The surface this binder covers is a stretch of neighbouring β-strands and their connecting loops, where valines and an exposed tryptophan lie among polar and charged groups. The target is a lipocalin family protein from Dysgonomonas, and the sequence shown may be only one domain of it. The binder is a nanobody of 122 residues.

Target sequence: MSIIVFTACDEGVDEMDNPNPVLGVWNSYHQDTDSLVMTRVFTVDFYSYFMFAEGKVQNEMNKQHYYINKTQIILDQYTQDYVIDGDTLWITNSKGDQVTKYLKADK

Starting nanobody: EVQLQASGGGLVQAGGSLRLSCAASGSISKVPIWAWYRQSPGKERELVAKSFITRKTYADSVKGRFTISNDAAKNTVDLQMNSLKPEDTAVYYCNARNANSGAPSHEGDAVWGQGTQVTVSS

Predicted complex (target, then binder):
Amino acid sequence: MSIIVFTACDEGVDEMDNPNPVLGVWNSYHQDTDSLVMTRVFTVDFYSYFMFAEGKVQNEMNKQHYYINKTQIILDQYTQDYVIDGDTLWITNSKGDQVTKYLKADK
Amino acid sequence: EVQLQASGGGLVQAGGSLRLSCAASGSISKVPIWAWYRQSPGKERELVAKSFITRKTYADSVKGRFTISNDAAKNTVDLQMNSLKPEDTAVYYCNARNANSGAPSHEGDAVWGQGTQVTVSS
């Protein structure tokens, strides 16, 4: 068969090399203006977010505990599917029918 | 607004192959989520295949036989269907979702295409 079916090979790479691939700071920008819209911060134990309008924080949540597996970020009230592709993090809403793009913050 | 057009259906004998294609028109240059659904008479619409960036998932009934792929330059998604069976007979629909450019939302905005009939004879 010419198609490489993505088998259920448990490579174990996530557990050894990068068990938490979302660690760090991630920014989403307005498509038309490139203005910062939202920052998500993941530490080992905690998730925080900051929502921006006109360059100022308009809403935030600090230090909510979270869990993560290979496909989902698990929060107190809901889960979100995610995919990382290089320095880009894609996160869905809880229904899985909308997605937001985040870029890894770099100094 | 984005519009979707599915094509490539037809009549094929069991064991045969078909390739469905779906093109998005409008102001999008990259769709992060593509999906194919199908609906047989008297049954509910079911997910067949989904592409979320690099992650692809398939219904158990089609694993190893169907392959979803997308072409970002053409803003299209295809479904290669091999080893077709009579139970694959259905109207196939494509679906696409754009990325939000802001804060996450609990509400979705799905775009659906017109269906294409696939009939597999025994």

All structures and effects on binding described here come from a structure prediction model, not from laboratory measurement. Residues are numbered sequentially along each chain, without an antibody numbering scheme.

At the start, the binder's CDR1 and CDR2 loops rest on the strands around target V83, W90 and V99, while CDR3 reaches target H30, D97 and Q98. Each design mutates the baseline, meaning the best design so far, and is compared with it.

## Design 1: R55E

R55E, in CDR2, is predicted to diminish binding. The arginine packs against target T71 and V83 and hydrogen-bonds to the backbone of Y82, whereas the glutamate variant cannot be placed with confidence. Glutamate is shorter and cannot donate to a backbone carbonyl, and its charge may be unwelcome near the target's aspartates.

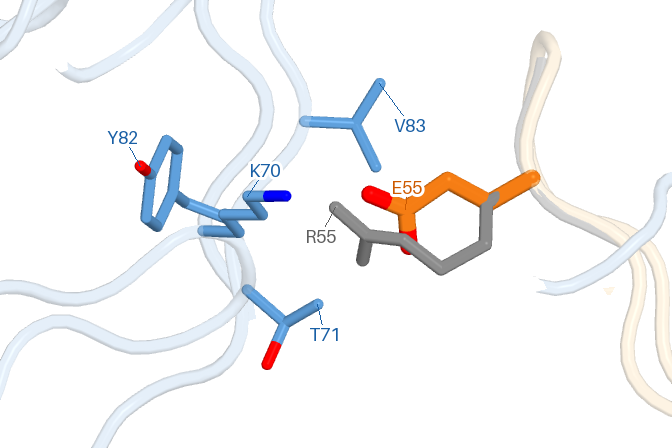
R55E overlaid on the baseline pose near target T71, Y82 and V83, with the old side chain gray, the new one orange and target residues blue. These views use one predicted model apiece and draw its polar contacts as dashes; a bond that most other predictions lack is treated as absent in the text.

## Design 2: F52H

With F52H, also in CDR2, predicted affinity decreases. The phenylalanine lies against target D81, Y82, V83, W90, T92 and V99. Histidine keeps a flat ring but is smaller and more polar, probably a poor trade on this partly hydrophobic patch. The model finds no reliable pose for it.

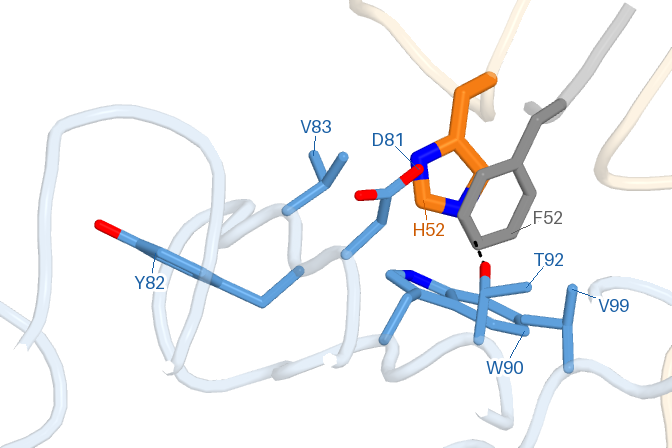
F52H among target D81, Y82, V83, W90, T92 and V99.

## Design 3: K30I and S105A

K30I in CDR1 and S105A in CDR3 together rank lower than the baseline. Binder K30 has no steady target contact, while S105 hydrogen-bonds to target Q98. Removing the serine's hydroxyl is a plausible cost, but the variant's placement is uncertain and the two mutations cannot be separated.

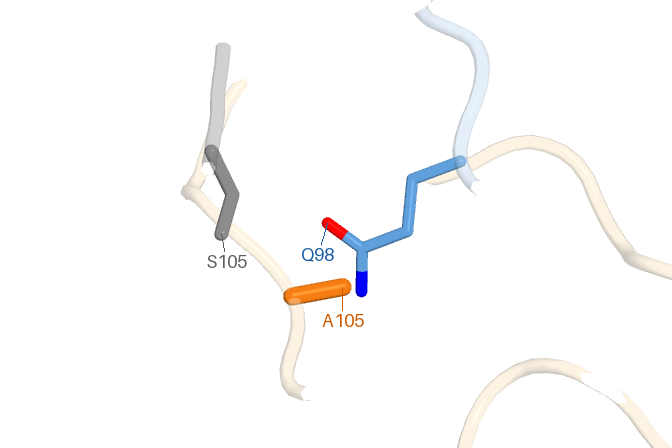
S105A overlaid on the baseline pose beside target Q98.

## Design 4: S101Q

S101Q, in CDR3, gives a predicted loss. The small serine packs against target H30, and no trustworthy pose emerges with glutamine. The longer side chain may put its amide too far out to fit against this loop.

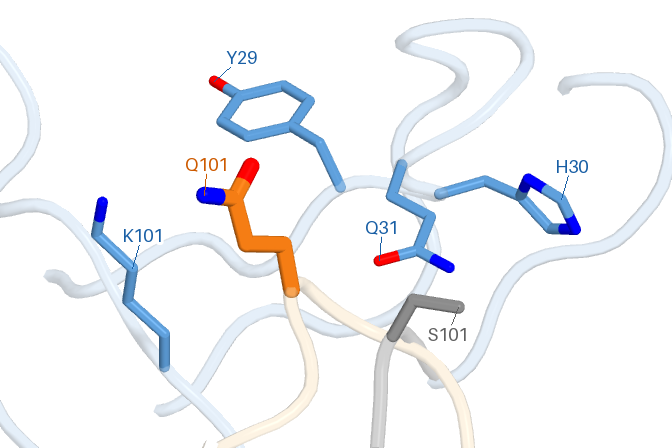
S101Q near target Y29, H30, Q31 and K101.

## Design 5: G108L

The CDR3 mutation G108L scores below the baseline. The glycine's backbone hydrogen-bonds to target D97. Glycine permits close approach and unusual backbone angles, so leucine may crowd the site or reshape the loop, although the modelled complex is too uncertain to show either.

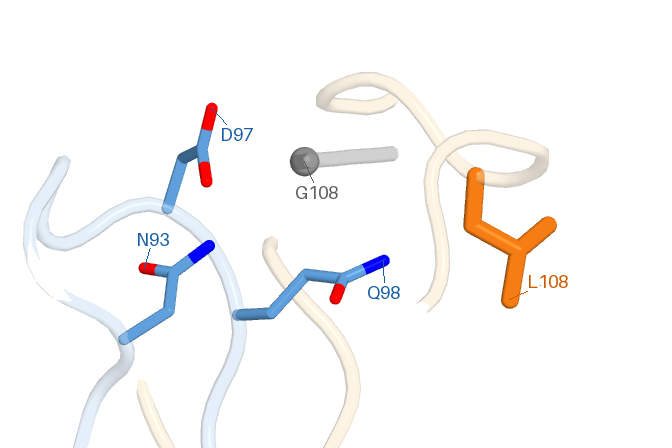
G108L overlaid on the baseline pose near target N93, D97 and Q98.

## Design 6: F52Y

F52Y is predicted to weaken binding. It adds only a hydroxyl to the ring that sits among target V83, W90 and their neighbours, yet the variant has no dependable pose. Taken with histidine, this suggests that the site prefers a wholly nonpolar ring.

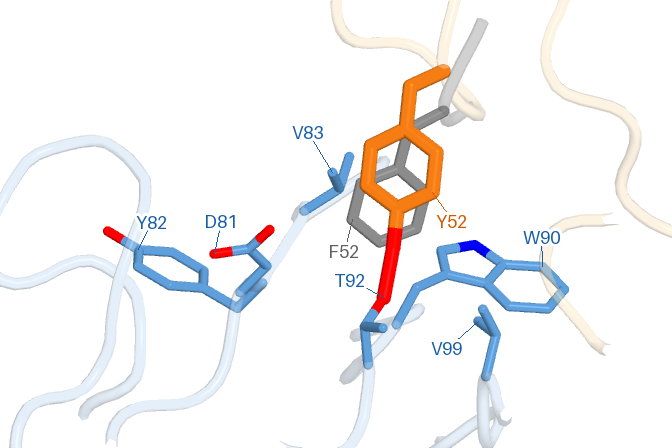
F52Y among target D81, Y82, V83, W90, T92 and V99.

## Design 7: P32L and E107L

Combining P32L in CDR1 with E107L in CDR3 lowers predicted affinity. The proline packs on target W90 and V99, and the glutamate's backbone hydrogen-bonds to target Q98. Leucine might loosen a loop that proline holds rigid, but the model cannot settle on a pose, and either mutation could be responsible.

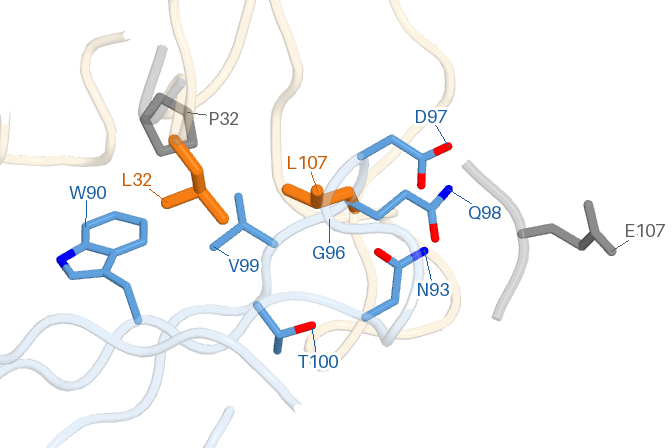
P32L and E107L overlaid on the baseline pose near target W90, D97, Q98 and V99.

## Design 8: A99W

A99W, in CDR3, is predicted to boost binding. The alanine touches only target V99. Tryptophan keeps that contact, extends to target Q31, W90 and K101, and hydrogen-bonds to Q31 through its backbone. Its broad ring probably fills space that a methyl group leaves open, outweighing two losses elsewhere: binder F52 no longer packs on target V99, and binder N100 gives up its hydrogen bond to target Q98. This design becomes the baseline.

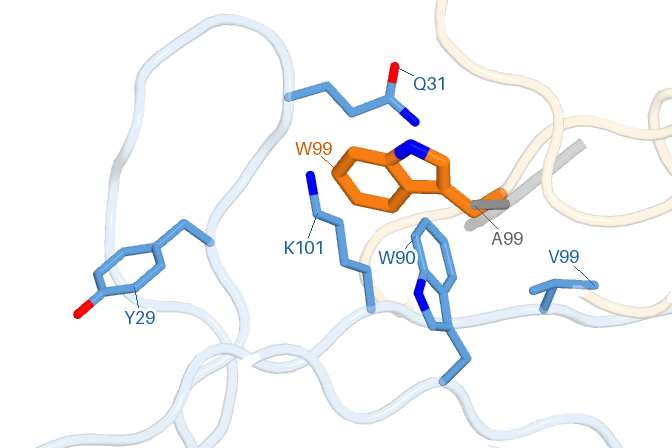
A99W near target Y29, Q31, W90, V99 and K101.

## Design 9: T54N and R55Y

T54N with R55Y, both in CDR2, brings a large predicted loss. The threonine only grazes target V83, while the arginine packs on T71 and V83. The variant cannot be positioned reliably. A stiff ring may be a poor substitute for arginine's long, flexible, positive side chain, though T54N could also contribute.

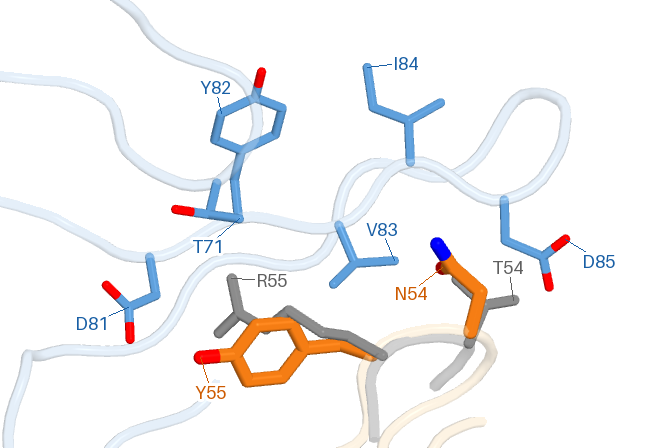
T54N and R55Y overlaid on the baseline pose near target T71, Y82, V83 and D85.

## Design 10: P32F and S101Y

P32F in CDR1 and S101Y in CDR3 together score far below the baseline. The proline sits against target W90 and V99, and the serine now just brushes target S28 through Q31 and V37. No convincing pose is found. Either aromatic ring may be too bulky for its site.

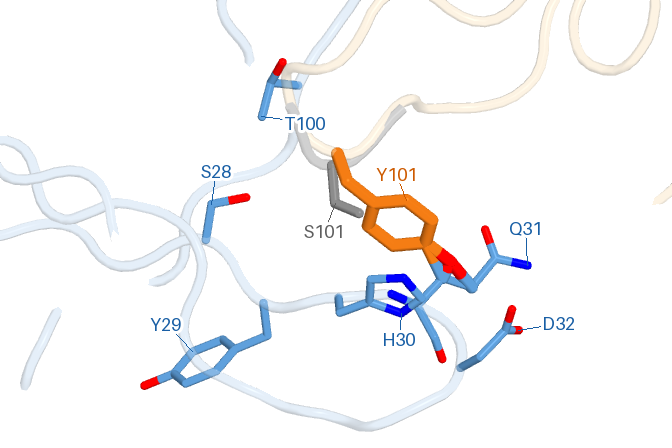
S101Y near target S28, Y29, H30 and Q31.

## Design 11: S101N and H106I

With S101N and H106I, both in CDR3, predicted affinity increases. Where serine makes only glancing contact, asparagine packs on target Y29 and hydrogen-bonds to the backbones of target Y29 and K101, while its own backbone bonds to target Q31. Binder N100 and the backbone of G102 also gain hydrogen bonds to Q31. At binder position 106, histidine has no steady contact and isoleucine lightly touches target D97.

The contacts point toward the asparagine, whose short amide can both donate and accept hydrogen bonds, but this design does not isolate its effect. Both mutations join A99W in the baseline.

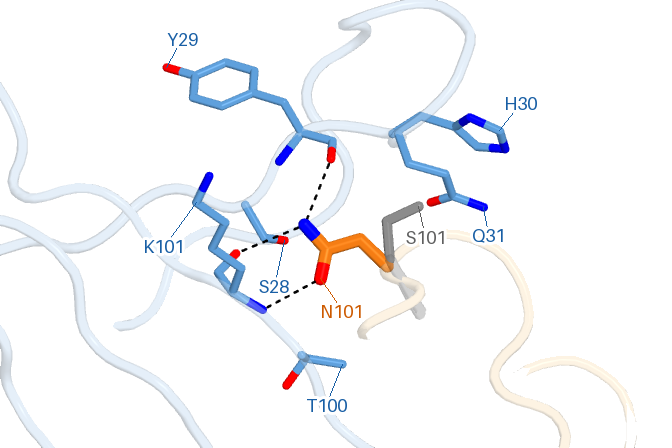
S101N near target Y29, H30, Q31 and K101.

## Design 12: R97E

R97E, in CDR3, is predicted to diminish binding sharply. The arginine hydrogen-bonds to the backbones of target G96 and D97 and packs on D97 and V99. Glutamate cannot donate those bonds and would bring negative charge toward an aspartate, which may explain why the variant has no credible pose.

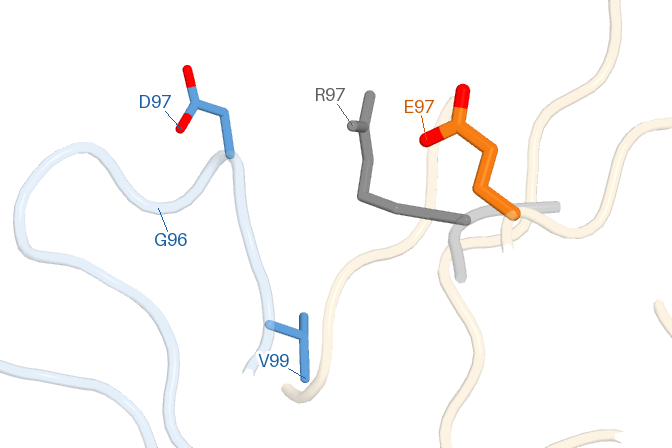
R97E near target G96, D97 and V99.

## Design 13: N98Y

The CDR3 mutation N98Y ranks far lower than the baseline. Both asparagine and tyrosine make only marginal contact with target V99, so the contacts do not explain the result. An effect on the shape of CDR3 is one possibility.

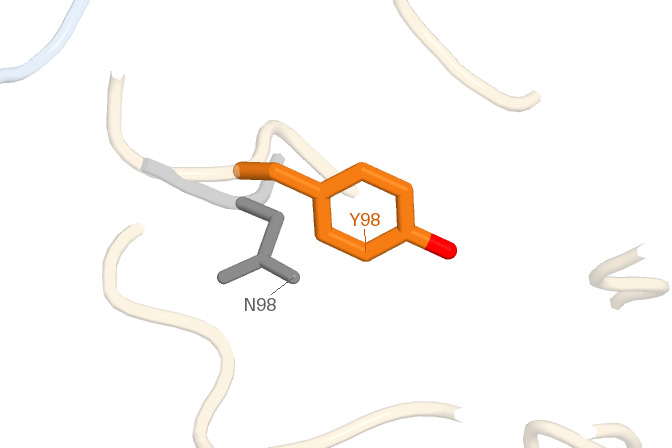
N98Y, with no target residue close enough to be drawn.

## Design 14: N101T

Predicted affinity decreases steeply with N101T, in CDR3. Threonine keeps the hydrogen bond to the backbone of target Y29 but loses the packing on Y29 and the bonds to target K101 and Q31. Binder N100 and G102 also lose their bonds to Q31. New backbone bonds, from binder W99 to target Q31 and binder S105 to target Q98, evidently do not compensate. Since I106 is unchanged, the asparagine matters in its own right, probably because its amide bridges two stretches of target backbone.

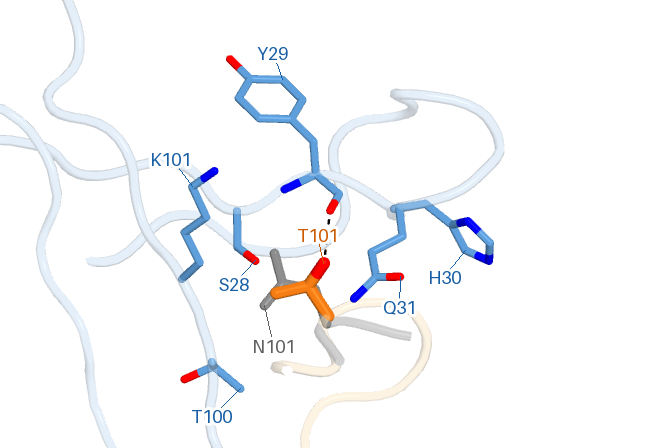
N101T near target Y29, H30, Q31 and K101.

## Design 15: R97N and N101D

R97N and N101D, both in CDR3, produce a large predicted loss. At binder position 97, asparagine retains the bond to target G96 and the packing on D97, but loses the D97 backbone bond and the V99 contact. At binder position 101, aspartate trades the bonds to target Y29 and K101 for packing on H30 and hydrogen bonds to H30 and the Q31 backbone. Binder N100 and G102 lose their bonds to Q31, while W99 gains one. Lost reach at the first site and a missing amide donor at the second may both contribute.

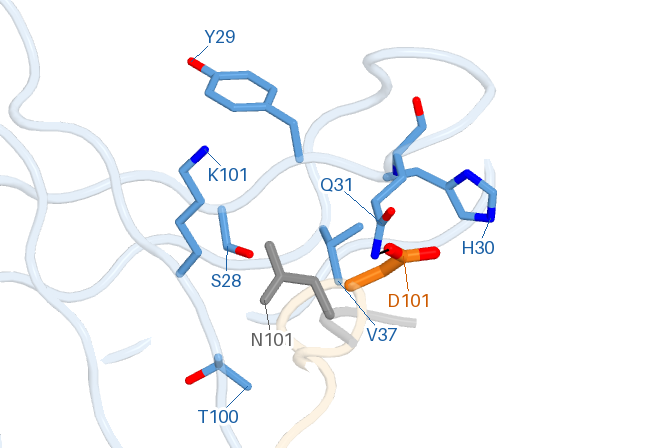
N101D near target Y29, H30, Q31 and K101.

## Design 16: R97A and N100D

The CDR3 pair R97A and N100D scores far below the baseline. Alanine keeps none of the arginine's steady contacts. Binder N100 hydrogen-bonds to target Q31 and pairs backbone to backbone with target V99, whereas aspartate merely skims Q31. The pose shifts, and binder G102 loses its bond to Q31. Both mutations remove hydrogen-bond donors and make the loop more negative, so neither can be singled out.

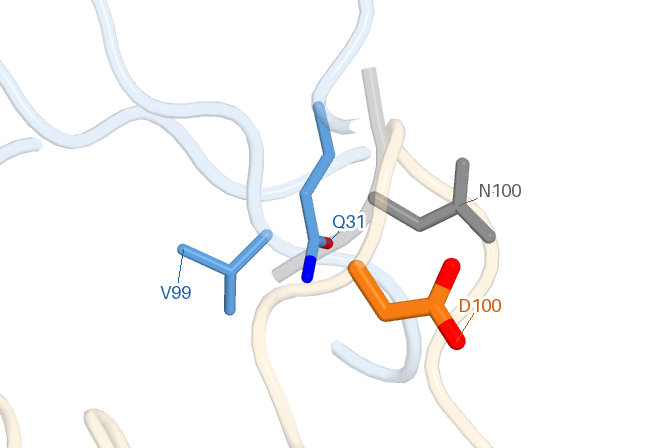
N100D near target Q31 and V99.

## Design 17: I53V

I53V, in CDR2, gives a predicted gain. Valine packs on target V83, D85 and W90, just as isoleucine does. The smaller branched side chain may fit more comfortably, but the unchanged contacts offer no explanation. The mutation is kept.

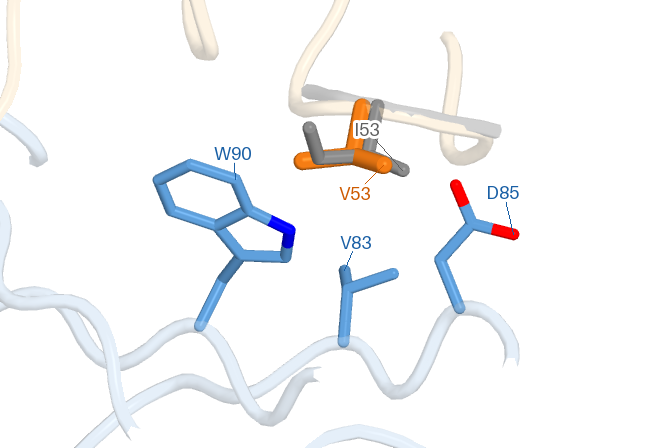
I53V against target V83, D85 and W90.

## What the predictions favor

The best design overall carries I53V, A99W, S101N and H106I. It ranks far higher than the starting nanobody, and its interface is predicted with confidence.

Final nanobody: EVQLQASGGGLVQAGGSLRLSCAASGSISKVPIWAWYRQSPGKERELVAKSFVTRKTYADSVKGRFTISNDAAKNTVDLQMNSLKPEDTAVYYCNARNWNNGAPSIEGDAVWGQGTQVTVSS

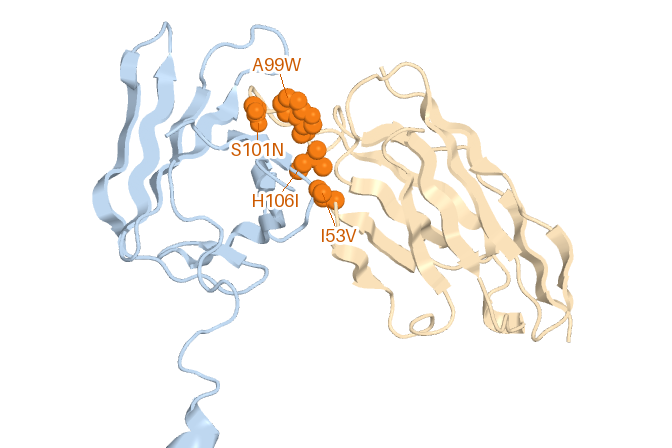
The final complex, with the target pale blue, the binder pale orange and the side chains that differ from the start as orange spheres.

On the strands around target V83, W90 and V99, the predictions favor nonpolar packing: phenylalanine at binder position 52, valine at 53 and tryptophan at 99. Binder P32 and I33 complete this patch, though P32 is changed only in paired mutations and I33 is untested.

Around that patch, they favor side chains that can donate hydrogen bonds. Binder R55 reaches the backbone of target Y82, and binder R97 the loop at target D97. Binder N101 links the backbones of target Y29 and K101, while binder N100 engages target Q31 and V99.

The changes to avoid, according to the model, are glutamate in place of either arginine, a more polar ring at binder position 52, threonine or glutamine at 101, and bulky replacements for binder N98 or G108. Aspartate at binder position 100 or 101 also looks unfavorable, although that evidence comes only from paired mutations.